# Antibody edits at the interface with a Duganella DUF2249 protein

The target was a DUF2249 domain-containing protein from Duganella.

Target sequence: MNSALAPGASSRLLDVGGLEPPEPMVRILEALDTLAPPERLRVLIDREPVPLYRILLRNGYQYHSAVTDEQRYQVTIWLADGA

Starting antibody Fv, each chain numbered sequentially: VH: QVQLQQSDAELVKPGASVKISCKASGYNFRVLINHWAKQKPEQGLEWIGYILYELGIAKYNEKFKGKATLTADKSSSTAYMQLNSLTSEDSAVYFCKRGIIGHWGQGTTLTVSS VL: DIQMTQSPASLSVSVGETVTITCRASENINNELAWYQQKQGKSPQLLVYAADKLKDGVPSRFSGSGSGTQYSLKINSLQSEDFGSYYCQHYKTFPPTFGGGTRLEIK

Modelled complex:
Amino acid sequence: MNSALAPGASSRLLDVGGLEPPEPMVRILEALDTLAPPERLRVLIDREPVPLYRILLRNGYQYHSAVTDEQRYQVTIWLADGA
Amino acid sequence: QVQLQQSDAELVKPGASVKISCKASGYNFRVLINHWAKQKPEQGLEWIGYILYELGIAKYNEKFKGKATLTADKSSSTAYMQLNSLTSEDSAVYFCKRGIIGHWGQGTTLTVSS
Amino acid sequence: DIQMTQSPASLSVSVGETVTITCRASENINNELAWYQQKQGKSPQLLVYAADKLKDGVPSRFSGSGSGTQYSLKINSLQSEDFGSYYCQHYKTFPPTFGGGTRLEIK
Repeated sequence: MNSALAPGASSRLLDVGGLEPPEPMVRILEALDTLAPPERLRVLIDREPVPLYRILLRNGYQYHSAVTDEQRYQVTIWLADGA
Repeated sequence: QVQLQQSDAELVKPGASVKISCKASGYNFRVLINHWAKQKPEQGLEWIGYILYELGIAKYNEKFKGKATLTADKSSSTAYMQLNSLTSEDSAVYFCKRGIIGHWGQGTTLTVSS
Repeated sequence: DIQMTQSPASLSVSVGETVTITCRASENINNELAWYQQKQGKSPQLLVYAADKLKDGVPSRFSGSGSGTQYSLKINSLQSEDFGSYYCQHYKTFPPTFGGGTRLEIK
């Protein structure tokens, strides 16, 4: 069974393409400040944000990363249960 | 639930330096950006810069480069702003803030006597 | 830097009146705009973000609107606790900048 990301009001899209570092990271971290279950944050970014993953896990978030058809990355982020 | 407690008001002489602290309590200190702003009564609010405390990356408004230095101590949930080579133009209330739309600290009044 | 021009600079009104405060950005800020209330001697408090989204706990008599370069904060049926200063602020690009403020006074 595939991971079920419910579309609609429980998902927020953030496209940080075209921004120079560290601005993609800044915008992602700013968006996480207001993220609450059951909302998920879907991030579109031009380069894989490897430094972000450790930060997410250390702070109670989980994520799913995938390469898109346009060779960009989609990182979906949510708060883990009991985090 | 979130509290940002800033250090006490400072009265200092021109040419000195000061370090203002901003301690977070009452929530998990997670994935946050600390911002700093300056307010003078007649000149309104100015954004100084931010720090990504997990990575130690800071970015400054060009006006404050060389004036302000932002640091953070992850173990104490505390952000710091050092202001150098103080002049009367630095007299203001300085605020820390968690996230661009998060909570503000109570402010720290800095008075630089001429 | 993006300049924020806020008007009016001050306004004297009575309880129960409706007030509109405006901000103009020098370039498109794509609704990345916040409104703050600041009481005398206190820190600013967030009212509205993303141009039109009310922060949780803010009374529904407050509303934000606008797009592009033109934005407004509206206060319906003004209450005695609404007097103070109001600031707009964009966060489209660094540095975020503030409007010059609006002092709202009781008539």

Every structure and outcome below reflects a computed view of the interface, not a laboratory measurement.

## Heavy-chain loops against the target helices

Heavy-chain V31D and G102S together were predicted to favor binding, and this variant became the working design. Ser102 supplied a hydroxyl that glycine lacked and hydrogen-bonded to target Asp33. Asp31, like the valine before it, only grazed target Asn59, while heavy-chain Ile33 lost contact with target Leu29. The new bond may have helped, but neither edit was tested alone.

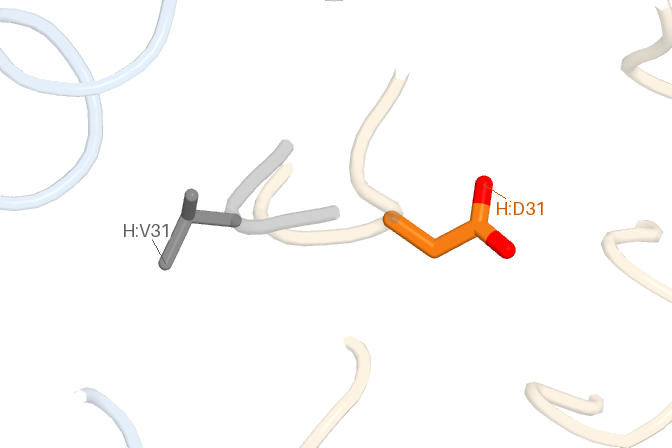
Heavy-chain V31D, with the old binder overlaid on the new pose, the old side chain gray and the new orange; target residues, otherwise blue, are too distant to appear. Only one of the repeated predictions is pictured each time, with dashes for its possible hydrogen bonds; the text follows the consensus of the predictions, so the two can differ.

Carrying heavy-chain L52I and G99S, the modelled complex appeared about as stable as the working design, which was retained. Ile52 kept leucine's contact with target Leu29 but not Val26, and Ser99 scarcely reached the target. Heavy-chain Glu54 and Ser102 lost hydrogen bonds, so the contacts did not explain the even result.

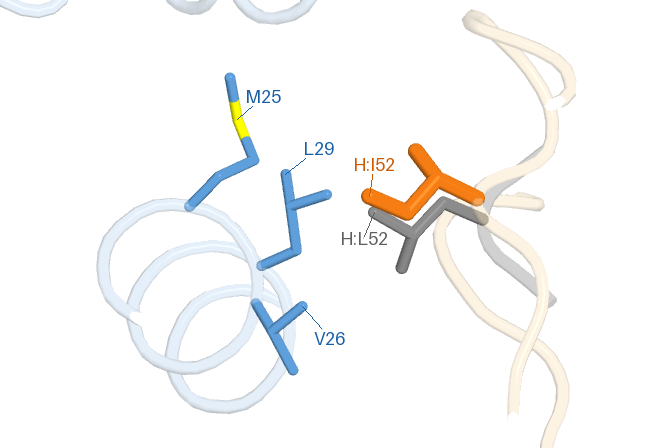
Heavy-chain L52I beside target Met25, Val26 and Leu29.

With heavy-chain L32Y and Y50S, binding was expected to decrease relative to the working design. Heavy-chain Leu32 had rested against target Leu29, Leu32 and Asn59; in a shifted pose, the larger tyrosine met Asp33 and Asn59. Ser50 lost the aromatic ring's contact with target Val26. Either loss of nonpolar packing could have contributed.

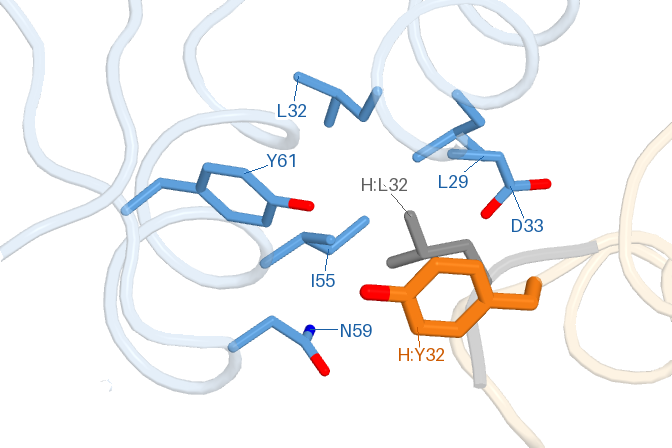
Heavy-chain L32Y among target Leu29, Leu32, Asp33 and Asn59.

Heavy-chain L32I and E54T were predicted to strongly disfavor binding. Glu54 had lain against target Ile55, formed a salt bridge with Arg58 and hydrogen-bonded to Asn59. Neither Thr54 nor Ile32 held a steady contact, perhaps because both branch near the backbone and have less bulk farther out.

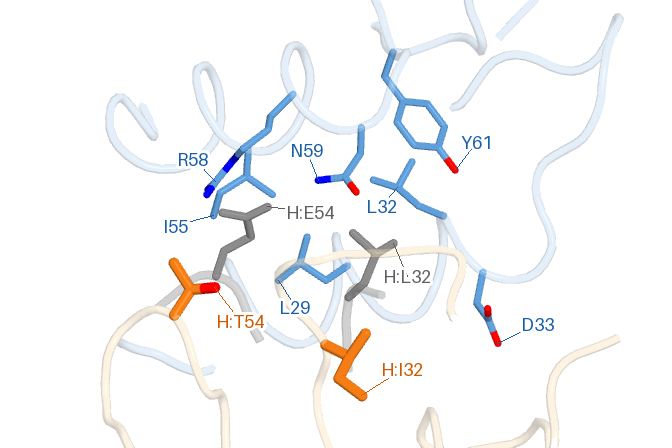
Heavy-chain L32I and E54T with target Leu29, Leu32, Ile55, Arg58 and Asn59.

With heavy-chain L32I and L52F, the computed complex appeared far less stable than the working design. Ile32 again disengaged, while Phe52 met target Met25 and Leu29 instead of Val26 and Leu29. The binder shifted, and a new salt bridge between heavy-chain Asp31 and target Arg58 apparently did not compensate.

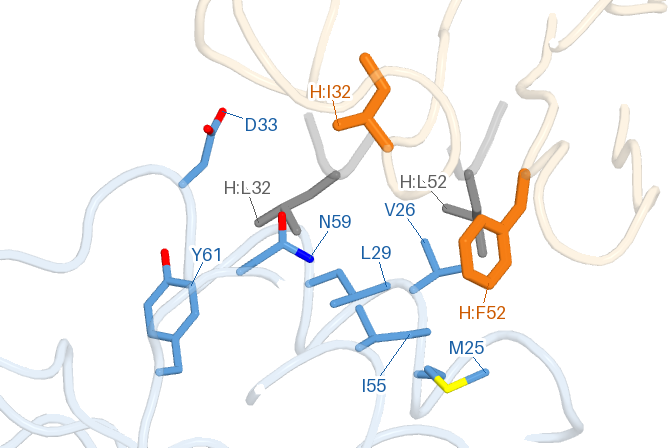
Heavy-chain L52F and L32I with target Met25, Val26, Leu29 and Asn59.

## CDR-H2 and the light-chain edge

For the variant with heavy-chain E54F and light-chain E32W, binding was expected to stay about level, and neither edit was kept. Salt bridges to target Arg58 and Arg27 disappeared as the pose moved. Phe54 still lay against target Ile55, while Trp32 hydrogen-bonded to the target Leu5 backbone and covered Leu5, Ala6, Pro7, Arg12 and Thr34. This broad aromatic contact may have offset the losses.

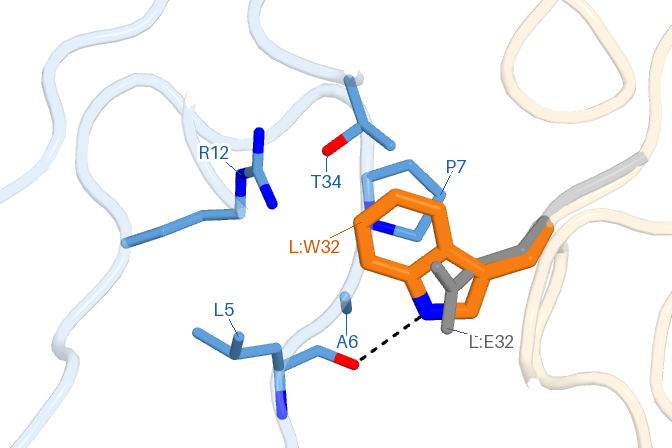
Light-chain E32W with target Leu5, Ala6, Pro7, Arg12 and Thr34, the old binder overlaid on the new pose.

Heavy-chain Y50F and I57V had a roughly neutral predicted influence on binding and were not adopted. Phe50 preserved the contact with target Val26, suggesting that the hydroxyl was dispensable in this pose. Val57 lost a marginal contact with target Pro22, and light-chain Phe94 reached target Val26.

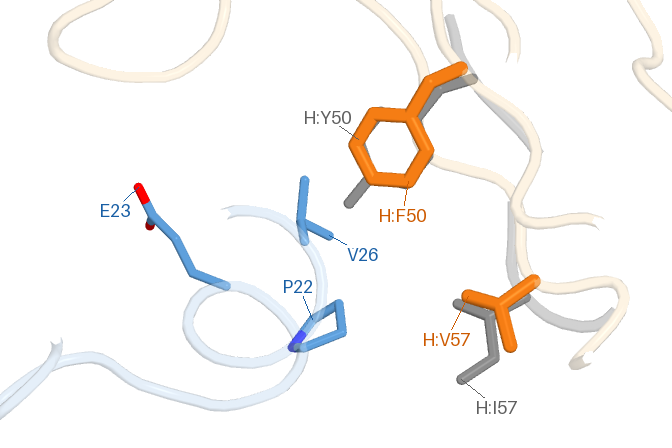
Heavy-chain Y50F and I57V near target Pro22, Glu23 and Val26.

## The surface around target Asn59 and Asp33

Carrying heavy-chain R30W and Y50F, the modelled complex appeared less stable than the working design. Arg30 had hydrogen-bonded to the target Asn59 backbone and stretched along Asn59, Tyr61 and Leu79. Trp30 found no lasting contact, and the pose shifted. Because Phe50 still met target Val26 and had been tolerated earlier, R30W was the likelier cause.

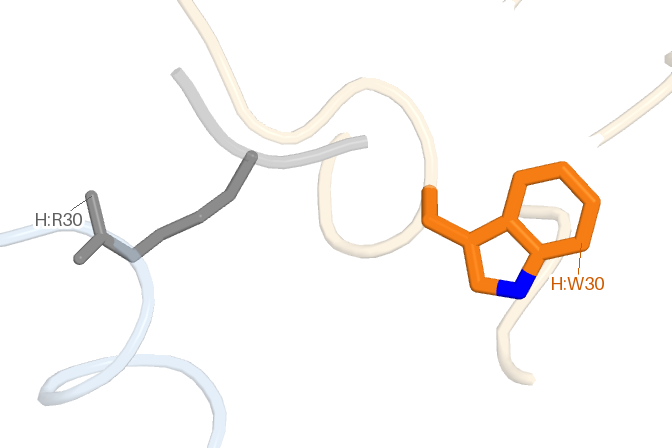
Heavy-chain R30W, the old binder overlaid on the new pose, with no target residue near enough to draw.

Once heavy-chain R30K and I33V were introduced, binding was expected to fall sharply. Lys30 kept the positive charge but none of arginine's contacts, suggesting that reach and the flat guanidinium group mattered. Val33 also contacted target Val26 and Leu29 in place of Glu30, so the cause could not be isolated.

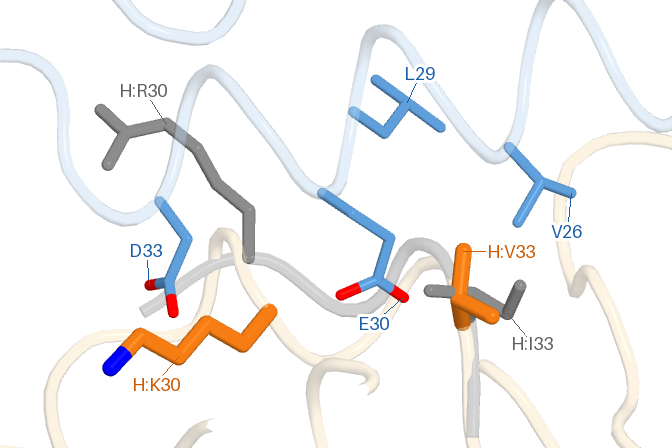
Heavy-chain R30K and I33V with target Val26, Leu29, Glu30 and Asp33, the old binder overlaid on the new pose.

Heavy-chain L55V and S102G were predicted to have little influence on binding, leaving the working design unchanged. Leu55 had rested on target Met25 and Ile55, whereas the shorter valine only brushed the latter. Gly102 gave up the hydrogen bond to target Asp33, casting doubt on that bond as the source of the first variant's gain.

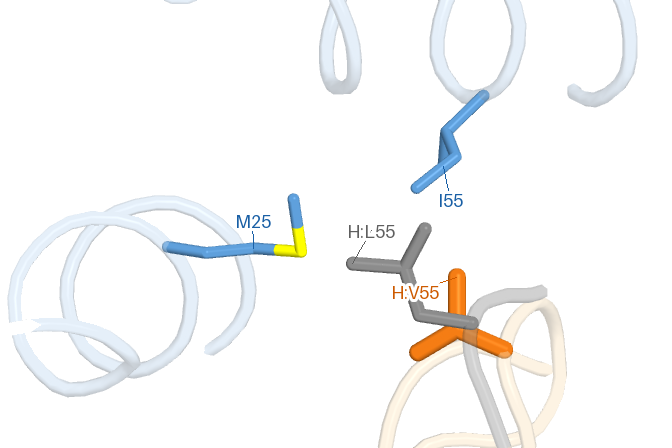
Heavy-chain L55V beside target Met25 and Ile55.

With heavy-chain H35D and E54V, the computed complex appeared much less stable than the working design. His35 had hydrogen-bonded to target Glu30; in a shifted pose, Asp35 sat near the likewise negative target Asp33. Val54 retained only the contact with target Ile55. Charge repulsion and lost polar contacts were both plausible causes.

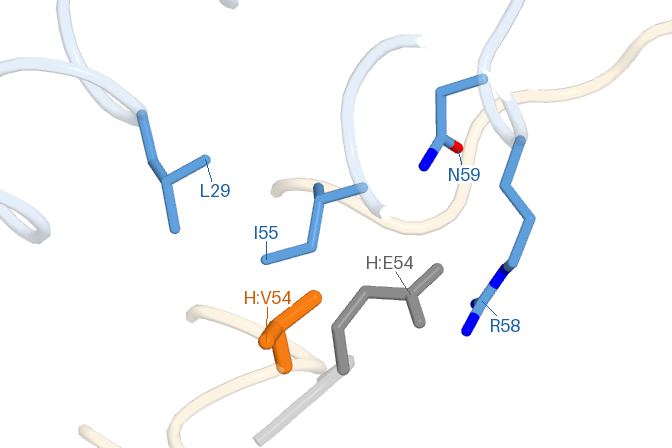
Heavy-chain E54V with target Leu29, Ile55, Arg58 and Asn59.

## The helical face from target Met25 to Thr34

With heavy-chain L55I and light-chain F94Y, binding was expected to increase, and this variant became the working design. Heavy-chain Ile55 kept leucine's contact with target Met25 and exchanged target Ile55 for Leu29. Tyr94 settled against target Glu30, where phenylalanine had made no steady contact. The binder shifted, bringing heavy-chain Leu32 from target Leu29 and Leu32 onto Tyr61, and heavy-chain Ile33 onto target Asp33. The heavy-chain Asp31 backbone gained a hydrogen bond to target Asn59 as heavy-chain Arg30 lost its own. The benefit may have come from this overall refitting, and neither edit could be credited alone.

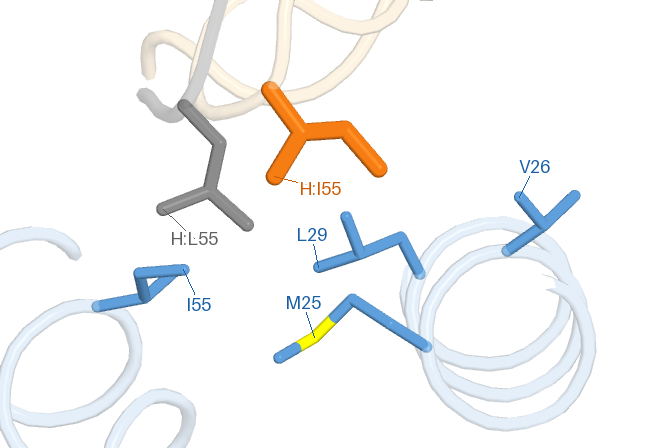
Heavy-chain L55I among target Met25, Val26, Leu29 and Ile55.

Heavy-chain I33D and I55V were predicted to strongly disfavor binding relative to the new working design. I33D replaced packing against target Asp33 with a nearby negative charge, probably causing repulsion. Val55 kept target Leu29 but lost Met25, and heavy-chain Arg30 left target Asn59 and Leu79.

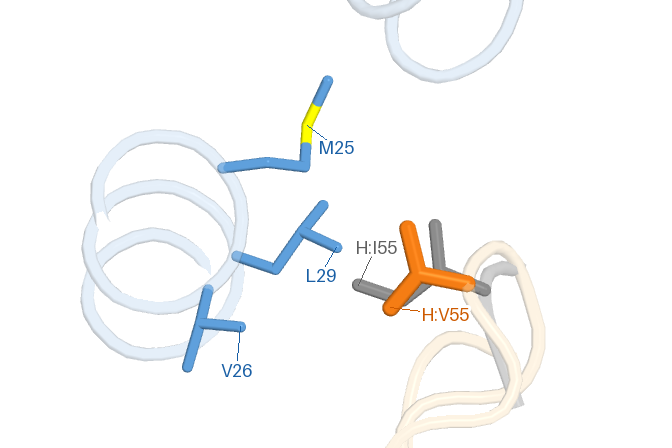
Heavy-chain I55V beside target Met25, Val26 and Leu29.

Carrying heavy-chain I57V and G99M, the modelled complex appeared about as stable as the working design, which was retained. Val57 contacted target Val26 instead of Pro22, and Met99 lay against target Asp33, which glycine had only grazed. This added packing may have balanced the lost hydrogen bond between heavy-chain Glu54 and target Asn59.

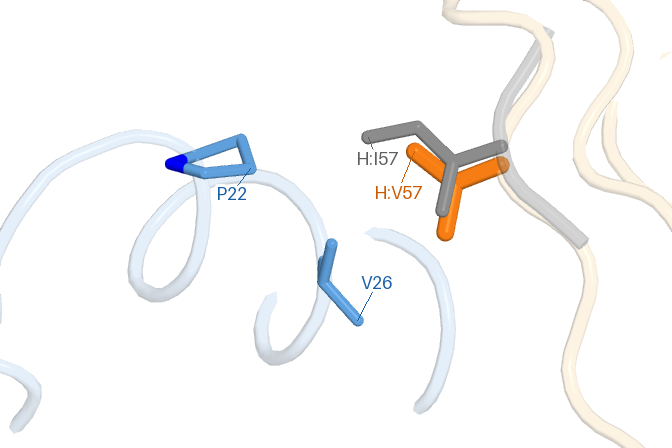
Heavy-chain I57V near target Pro22 and Val26.

For the variant with heavy-chain I33G and G99L, binding was expected to drop steeply. Gly33 lost isoleucine's contact with target Asp33, Leu99 leaned on that residue instead, and the pose moved. Since a large side chain had been tolerated at heavy-chain position 99, removing Ile33 was the likelier cause, though branched leucine might fit less readily than methionine.

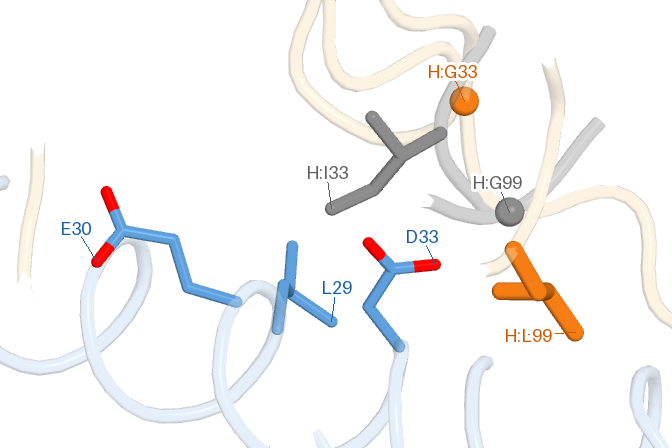
Heavy-chain I33G and G99L with target Leu29, Glu30 and Asp33.

Heavy-chain I33V and I100A weighed heavily against predicted binding. In a shifted pose, Val33 met target Leu29 and Glu30 instead of Asp33. Ala100 lost the backbone hydrogen bond to target Asp33 and merely skimmed Glu30. Alanine can make the same backbone bond, so the larger side chains may have served to position the loops.

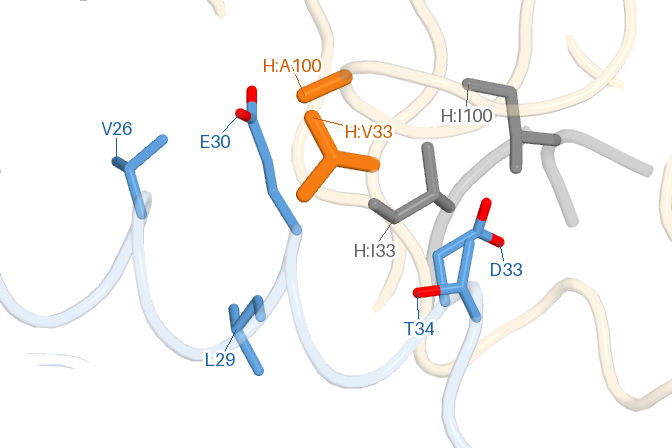
Heavy-chain I33V and I100A with target Val26, Leu29, Glu30, Asp33 and Thr34.

With heavy-chain L32I and light-chain Y94S, the computed complex appeared far less stable than the working design. Ile32 contacted target Leu29 instead of Asn59 and Tyr61, and the small Ser94 no longer reached target Glu30. As the binder moved, heavy-chain His35 switched from target Asp33 to Glu30, and heavy-chain Tyr50 lost its hydrogen bond to Glu30. The edits appeared to undo part of the earlier refitting.

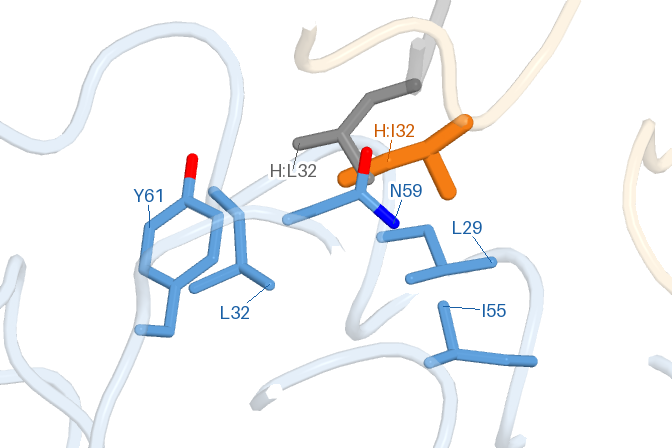
Heavy-chain L32I among target Leu29, Leu32, Ile55, Asn59 and Tyr61.

## The whole interface

The best design carried heavy-chain V31D, L55I and G102S with light-chain F94Y. It was predicted to bind far better than the starting antibody, and its interface was modelled with confidence.

Final sequence: VH: QVQLQQSDAELVKPGASVKISCKASGYNFRDLINHWAKQKPEQGLEWIGYILYEIGIAKYNEKFKGKATLTADKSSSTAYMQLNSLTSEDSAVYFCKRGIISHWGQGTTLTVSS VL: DIQMTQSPASLSVSVGETVTITCRASENINNELAWYQQKQGKSPQLLVYAADKLKDGVPSRFSGSGSGTQYSLKINSLQSEDFGSYYCQHYKTYPPTFGGGTRLEIK

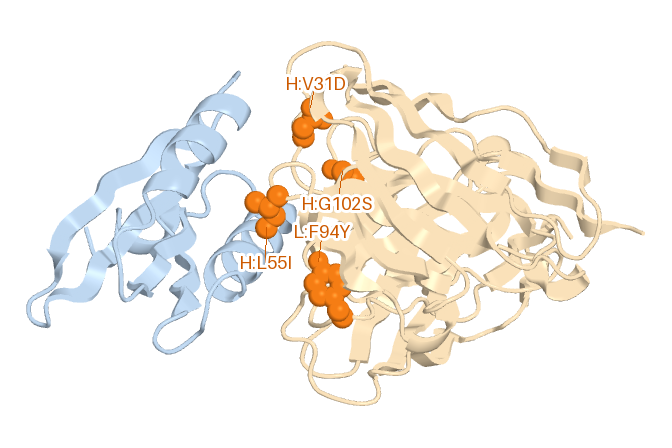
The final complex, with the target pale blue, the binder pale orange and side chains that differ from the start as orange spheres.

Because edits came in pairs, preferences at single positions remained inferences. Around target Asn59, Tyr61 and Leu79, the predictions favored the long arginine at heavy-chain position 30 and leucine at 32. Against nonpolar target Met25, Val26 and Leu29, they favored aliphatic heavy-chain Leu52 and Ile55. Heavy-chain Glu54 complemented target Arg58 and Asn59, although phenylalanine was tolerated alongside light-chain E32W.

At the acidic target residues, the predictions favored packing combined with hydrogen-bond donors or positive charge. Target Asp33 was met by heavy-chain Ile33, His35 and the Ile100 backbone, and target Glu30 by heavy-chain Tyr50 and Lys59 with light-chain Tyr94. Heavy-chain positions 57 and 102 appeared more forgiving. Within the heavy chain, the predictions argued against acidic residues at 33 or 35, smaller side chains at 33 or 100, and even such conservative-looking edits as R30K and L32I.